# Mutating a nanobody against an NTF2-related export protein

The target is an NTF2-related export protein from Mortierellaceae.

Target sequence: MSDPLRAHIEIAATAADQFMNVYYNLHDTKREFLGRLYRDSSAILWNGNAYSGVKPFSEFIEKLPKSEHTVECYDAHPLPTADPNGAASLILNVSGTVQYKNEKSKRVFSQCFVLSMEGTSGTFYIWSDCFRFV

Starting nanobody, numbered sequentially along the chain: EVQLVESGGGVVQPGRSLRLSCAASGFTITHAIMTWVRQAPGKGLEWIGDILMGGYTLYNPSLKSLVTISRDDSTNTLYLQMNSLRAEDTAIYYCAKSGGPDPLEFDLWGKGTLVTVSS

A model of the two together, with the target as the first chain:
């Protein structure tokens, strides 16, 4: 008898690993492309500031100094769905540090993503992103 | 010379599958974000999906077509696998090198390959 919950947890862990590698690498080395992971419908909150749409968020992010993110730990879990045709979603909580080029000290950050898969293609995009220095 | 050349288009029956290829020369596709788009007759460009550095793929969540993007790093070739084709998938299909955060912003794109889904 297969265990569907175990299969879903393994899918979420794989997706989280792939996503984090892409996200922080783009943020640190190819920031002009970071917006490709978002949609205009994405709910974005950055240190309490809401952004609506990929363009305003991209314009904001590009003004930040060059960064180097280090993920210290994370947790990923599939979100339950009652809809048999509902898109797969997962929550990803990330904690780590970021070093900005113009600062001597690292900052501690917490970032929570809700990632959503649409259609049958098996790839996730950012449904929600909450970032905060702590 | 920097170019992208699509191939593999043609006439195909509904419900069938088709794989398009995009041969890249003059740059290394693994160092870029590569994109597939299409344009149906009389319509605007529709973003299909991307493949990012490291192989991460993104797809248009509004697109109902069953597609998969892949690449072969050794041949510098991008692929689009299309399954369960429908008449509304009839379009000119383009591969492109992404130019920014907008899915329809390109630095380079090919001449396209026509796919016609017809009985």
């Amino acid at each position: 008898m297969s265990d569907p919950l175990r299969a879903h947890i393994e899918i979420a862990a794989t997706a989280a690993d792939q996503f984090m590698n892409v996200y922080y690498n783009l943020h640190d080395t190819k920031r002009e492309f970071l917006g490709r992971l978002y949609r205009d419908s994405s709910a974005i909150l950055w240190n309490g500031n809401a952004y609506s749409g990929v363009k305003p968020f991209s314009e904001f992010i590009e003004k930040l100094p060059k960064s180097e993110h280090t993920v210290e730990c994370y947790d990923a879990h599939p979100l339950p769905t009652a809809d048999p045709n509902g898109a797969a979603s997962l929550i990803l909580n990330v904690s780590g540090t970021v070093q900005y080029k113009n600062e001597k000290s690292k900052r501690v950050f917490s970032q929570c993503f809700v990632l959503s898969m649409e259609g049958t293609s098996g790839t996730f995009y950012i449904w929600s992103d909450c970032f905060r220095f702590v | 010379e920097v170019q992208l050349v699509e191939s593999g288009g043609g006439v195909v029956q509904p419900g069938r599958s088709l794989r398009l290829s995009c041969a890249a020369s003059g740059f290394t596709i693994t160092h870029a974000i590569m994109t597939w788009v299409r344009q149906a007759p009389g319509k605007g460009l529709e973003w299909i999906g991307d493949i990012l550095m490291g192989g991460y793929t993104l797809y248009n969540p509004s697109l109902k077509s069953l597609v998969t993007i892949s690449r072969d790093d050794s041949t510098n070739t991008l692929y689009l696998q299309m399954n369960s084709l429908r008449a509304e998938d009839t379009a000119i299909y383009y591969c492109a090198k992404s130019g920014g955060p907008d899915p329809l912003e390109f630095d380079l794109w090919g001449k396209g390959t026509l796919v016609t889904v017809s009985s």

All structures and binding effects described here are computed predictions, not laboratory measurements.

## Round 1: I33T

The binder's Ile33, in CDR1, rests against target Phe33. The I33T form is predicted to perform worse than the starting nanobody, which remains the working design. No reliable pose emerges, but the smaller, more polar threonine probably makes a poorer partner for an aromatic ring.

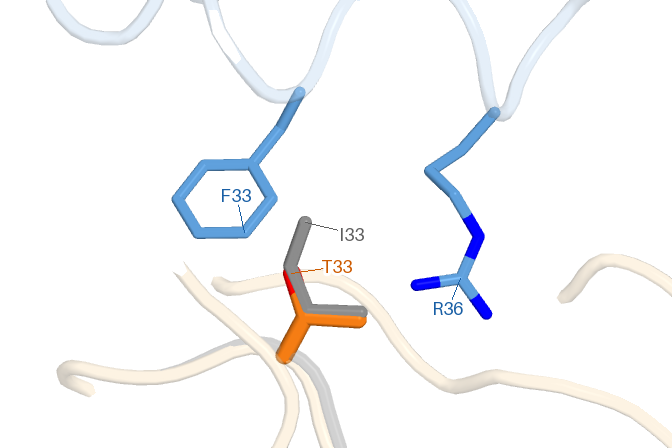
I33T overlaid on the earlier design's pose, with the old side chain gray, the new one orange, and target Phe33 and Arg36 blue. Dashes in these pictures mark polar contacts in a single prediction; a bond that most other predictions lack is treated as absent in the text.

## Round 2: Y56K

In CDR2, Tyr56 lies against target Gln18, Phe19, Val22, Leu37 and Thr123, and hydrogen-bonds to the backbone of target Phe124. Carrying Y56K, the modelled complex appears less stable than the working design. Its geometry is uncertain, though lysine would remove the ring and bring a charge into a largely hydrophobic patch.

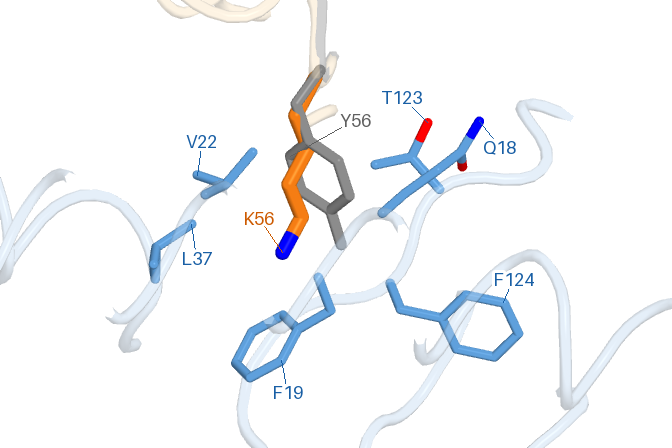
Y56K overlaid on the earlier pose, with target residues including Phe19, Val22, Leu37 and Phe124.

## Round 3: G99T

Gly99, in CDR3, only grazes target Phe33. When introduced into this binder, G99T is predicted to improve binding, and it joins the working design. Thr99 lightly brushes target Glu32, Phe33 and Arg36. Such faint contacts explain little, but a small branched side chain may also steady a loop that glycine leaves flexible.

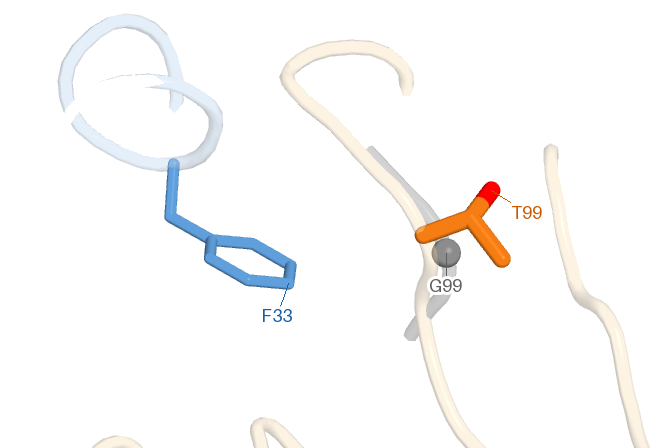
G99T beside target Phe33.

## Round 4: G55D

Gly55, in CDR2, has no lasting contact with the target. The predicted verdict on G55D is much weaker binding, so the working design is unchanged. The variant cannot be placed with confidence, and contacts do not explain the loss. The loop, as it stands here, may need glycine's backbone freedom.

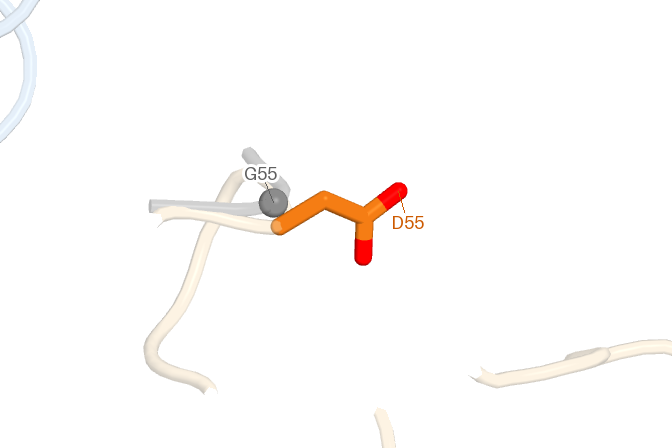
G55D, with no target residue close enough to draw.

## Round 5: H31W

His31, in CDR1, makes glancing contact with target Lys30. The H31W variant is expected to engage the target far less strongly than the working design and is set aside. No dependable binding mode is found. Tryptophan may be too bulky for this edge of the interface.

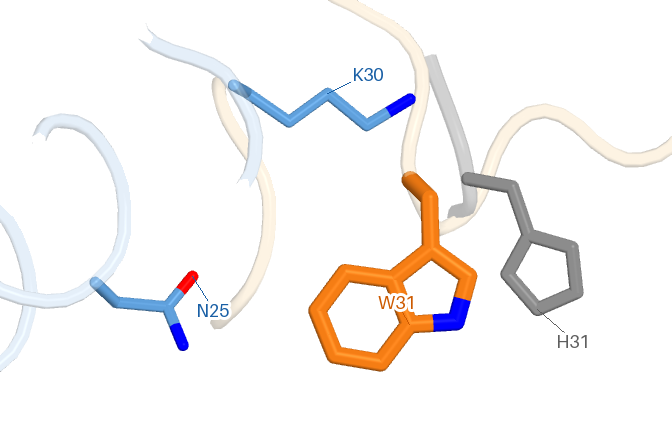
H31W overlaid on the earlier pose, near target Asn25 and Lys30.

## Round 6: P103W

Pro103, in CDR3, sits against target Arg36. Predicted affinity falls after P103W, so proline stays. Despite its size, Trp103 only skims that arginine. The mutation probably sacrifices both a close fit and proline's restraint on the loop.

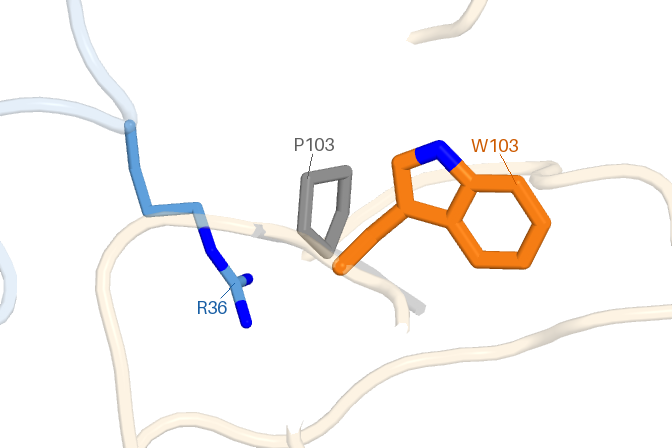
P103W beside target Arg36.

## Round 7: T99W

The binder's Thr99 lies just within reach of target Glu32, Phe33 and Arg36. The T99W form is computed to perform far worse than the working design, which keeps threonine. There is no trustworthy pose to inspect. Since threonine outperforms both glycine and tryptophan, the site seems to have room for a small side chain but not a large one.

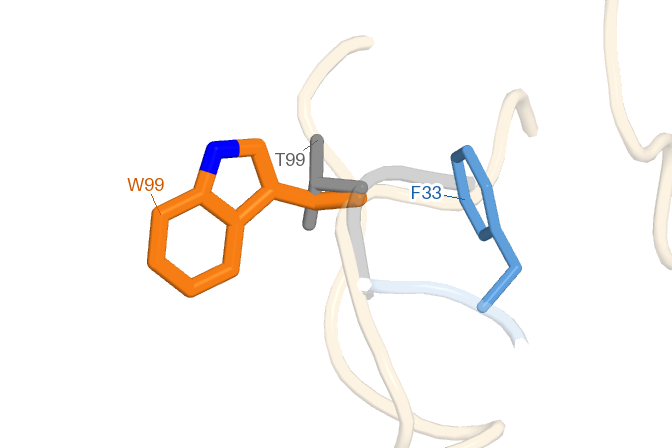
T99W beside target Phe33.

## Round 8: G54A

Gly54, in CDR2, has no consistent partner on the target. With G54A, the modelled complex appears more stable than the working design, and the mutation is carried forward. Ala54 has no such partner either, so direct contact cannot account for the gain. Its methyl group may bias the loop toward a shape suited to binding.

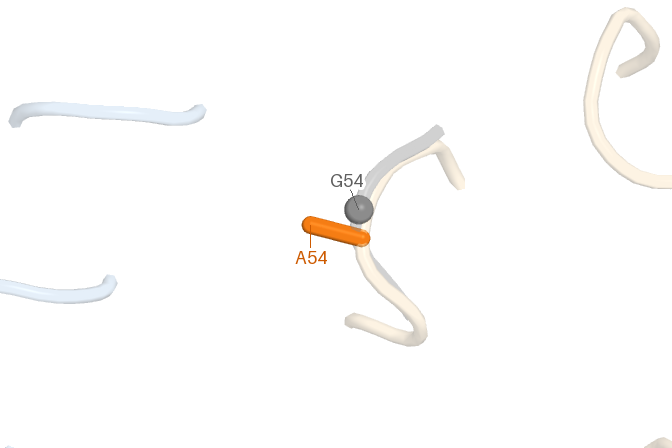
G54A, with no target residue near enough to show.

## Round 9: Y59F

In the working design, Tyr59 of CDR2 leans on target Ser121 and makes a backbone hydrogen bond to target Glu118. Introducing Y59F improves predicted binding, and the mutation is kept.

Phe59 preserves both interactions, neither of which needs the hydroxyl. Elsewhere, binder Met53 gains contact with target Asn25, while binder Pro101 loses contact with target Gly35. The benefit may come from a small resettling of the interface.

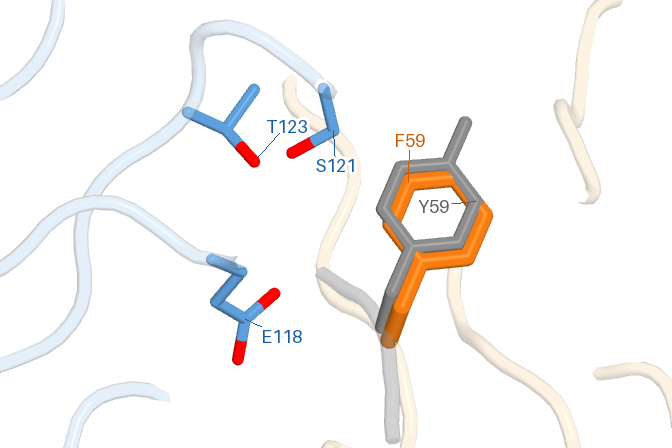
Y59F with target Glu118, Ser121 and Thr123.

## Round 10: I33T

The working design now carries G54A+Y59F+G99T, and its Ile33 still rests on target Phe33. The computed verdict on I33T in this background is much weaker binding, so isoleucine stays. Again no reliable pose emerges. Losses in two backgrounds support the inference that this position needs a hydrophobic side chain.

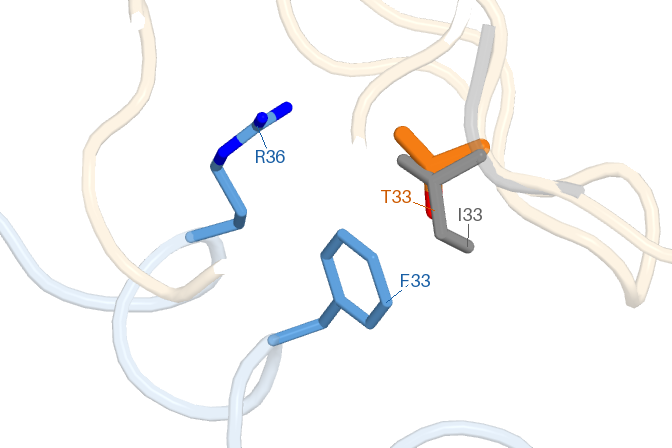
I33T overlaid on the earlier pose, with target Phe33 and Arg36.

## Round 11: Y56W

The binder's Tyr56 now nestles against target Phe19, Val22 and Leu37, still hydrogen-bonded to the backbone of target Phe124. The Y56W variant is predicted to engage the target far less strongly than the working design and is dropped.

Its placement is unresolved, but an aromatic ring alone seems insufficient. Neither lysine nor tryptophan reproduces tyrosine's single ring tipped with a hydroxyl, which probably suits both the patch and the hydrogen bond.

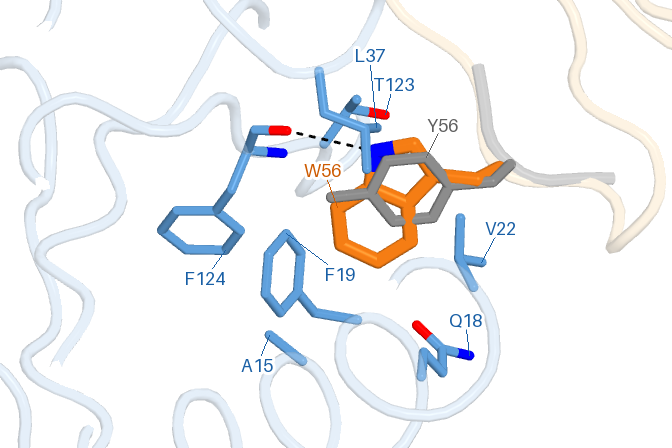
Y56W among target residues including Phe19, Val22, Leu37 and Phe124.

## Round 12: G55D

The binder's Gly55, now next to Ala54, still makes no persistent target contact. Predicted affinity rises after G55D, and the mutation enters the working design.

Asp55 finds no regular partner itself, but contacts shift elsewhere. Binder Ile33 reaches target Lys30, and binder Pro61 meets target Glu118. The backbone hydrogen bond of binder Phe59 moves from target Glu118 to target Thr123, which loses its bond to binder Thr57. Binder Pro101 parts from target Ser58.

The same mutation fares far worse in round 4, and the two backgrounds differ only by G54A+Y59F. The neighbouring alanine may change how the loop accommodates aspartate, but no variant separates its role from that of binder Phe59.

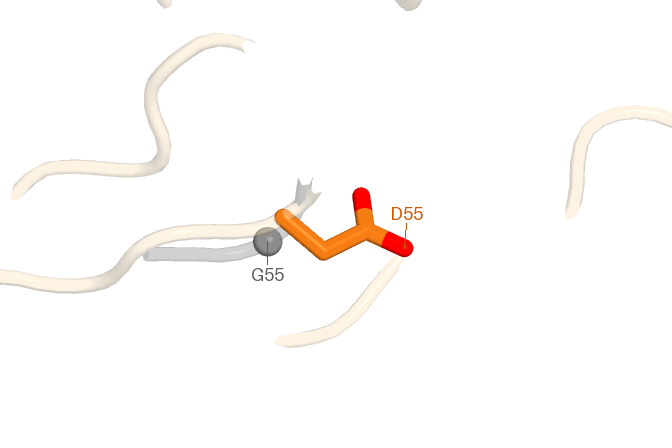
G55D, with no target residue within drawing distance.

## Round 13: S98R

Ser98, in CDR3, hydrogen-bonds to target Arg36. The S98R form is predicted to perform far worse than the working design and is not kept. No convincing arrangement is found. A long, positive side chain would probably lose the hydrogen bond and repel the target's arginine.

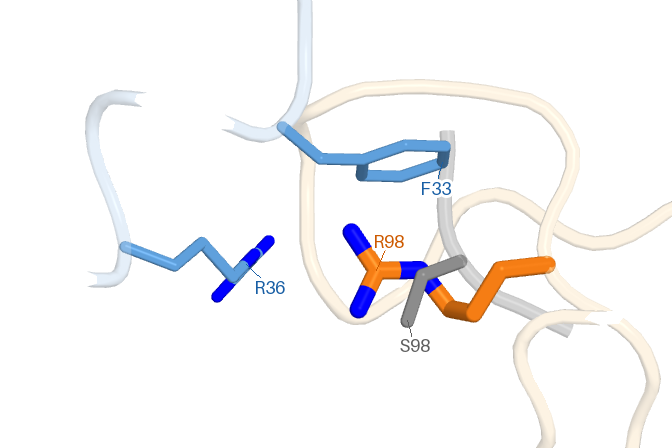
S98R with target Phe33 and Arg36.

## Round 14: S98F

Phenylalanine now replaces the binder's Ser98, the hydrogen-bond partner of target Arg36. Carrying S98F, the modelled complex appears far less stable than the working design, so serine stays. This pose is also uncertain. Because phenylalanine is neutral, repulsion cannot explain both losses at this position. Excess bulk and a missing hydrogen bond are likelier shared causes.

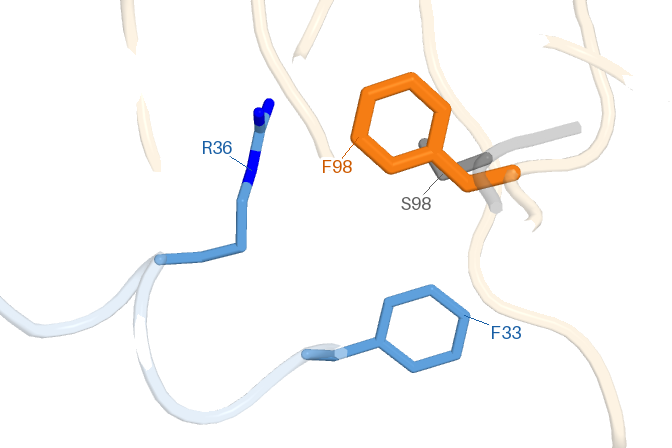
S98F with target Phe33 and Arg36.

## Round 15: D102P

Asp102, in CDR3, makes a backbone hydrogen bond to target Arg36. When introduced into this binder, D102P is predicted to impair binding severely, and aspartate is retained. The variant has no well-defined pose. A third consecutive proline, between binder Pro101 and Pro103, may force the backbone away from the arginine.

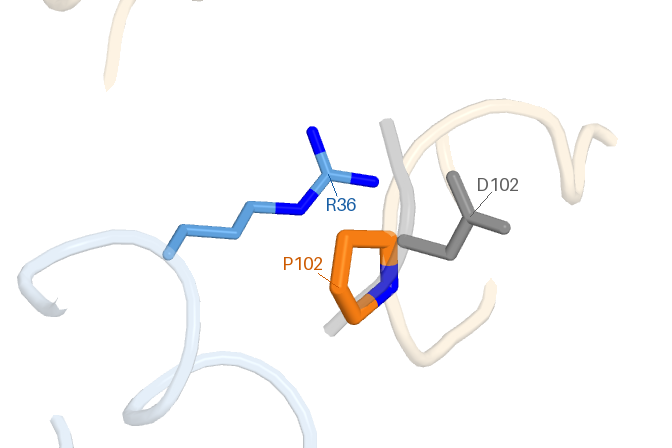
D102P beside target Arg36.

## The final design

The best design overall carries G54A+G55D+Y59F+G99T. It is predicted to bind far better than the starting nanobody, and its interface is modelled with moderate confidence.

Final sequence: EVQLVESGGGVVQPGRSLRLSCAASGFTITHAIMTWVRQAPGKGLEWIGDILMADYTLFNPSLKSLVTISRDDSTNTLYLQMNSLRAEDTAIYYCAKSTGPDPLEFDLWGKGTLVTVSS

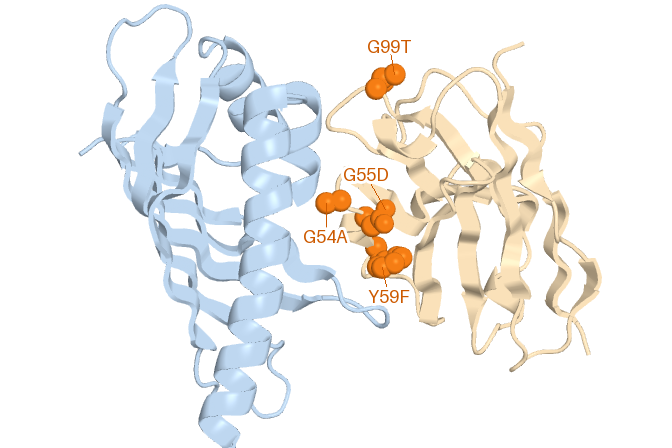
The final complex, with the target pale blue, the binder pale orange, and the side chains changed by G54A+G55D+Y59F+G99T as orange spheres.

## What this target wants from a binder

The predictions favor a binder that surrounds target Arg36 with polar partners. On the binder, Asp50 supplies a salt bridge, the small Ser98 a hydrogen bond, and Gly100, Pro101 and Asp102 backbone hydrogen bonds, with Pro103 fitted alongside.

They also favor well-matched hydrophobic side chains: binder Ile33 against target Phe33, and binder Tyr56 against target Phe19, Val22 and Leu37, with its bond to target Phe124 intact. The binder's Leu52, Met53 and Leu58 extend this surface, though no mutation tests them.

The favored changes to the binder are modest: threonine at 99, alanine at 54, phenylalanine at 59 and, with those in place, aspartate at 55. The predictions argue against bulky residues at binder positions 31, 98, 99 and 103, threonine at 33, lysine or tryptophan at 56, and proline at 102.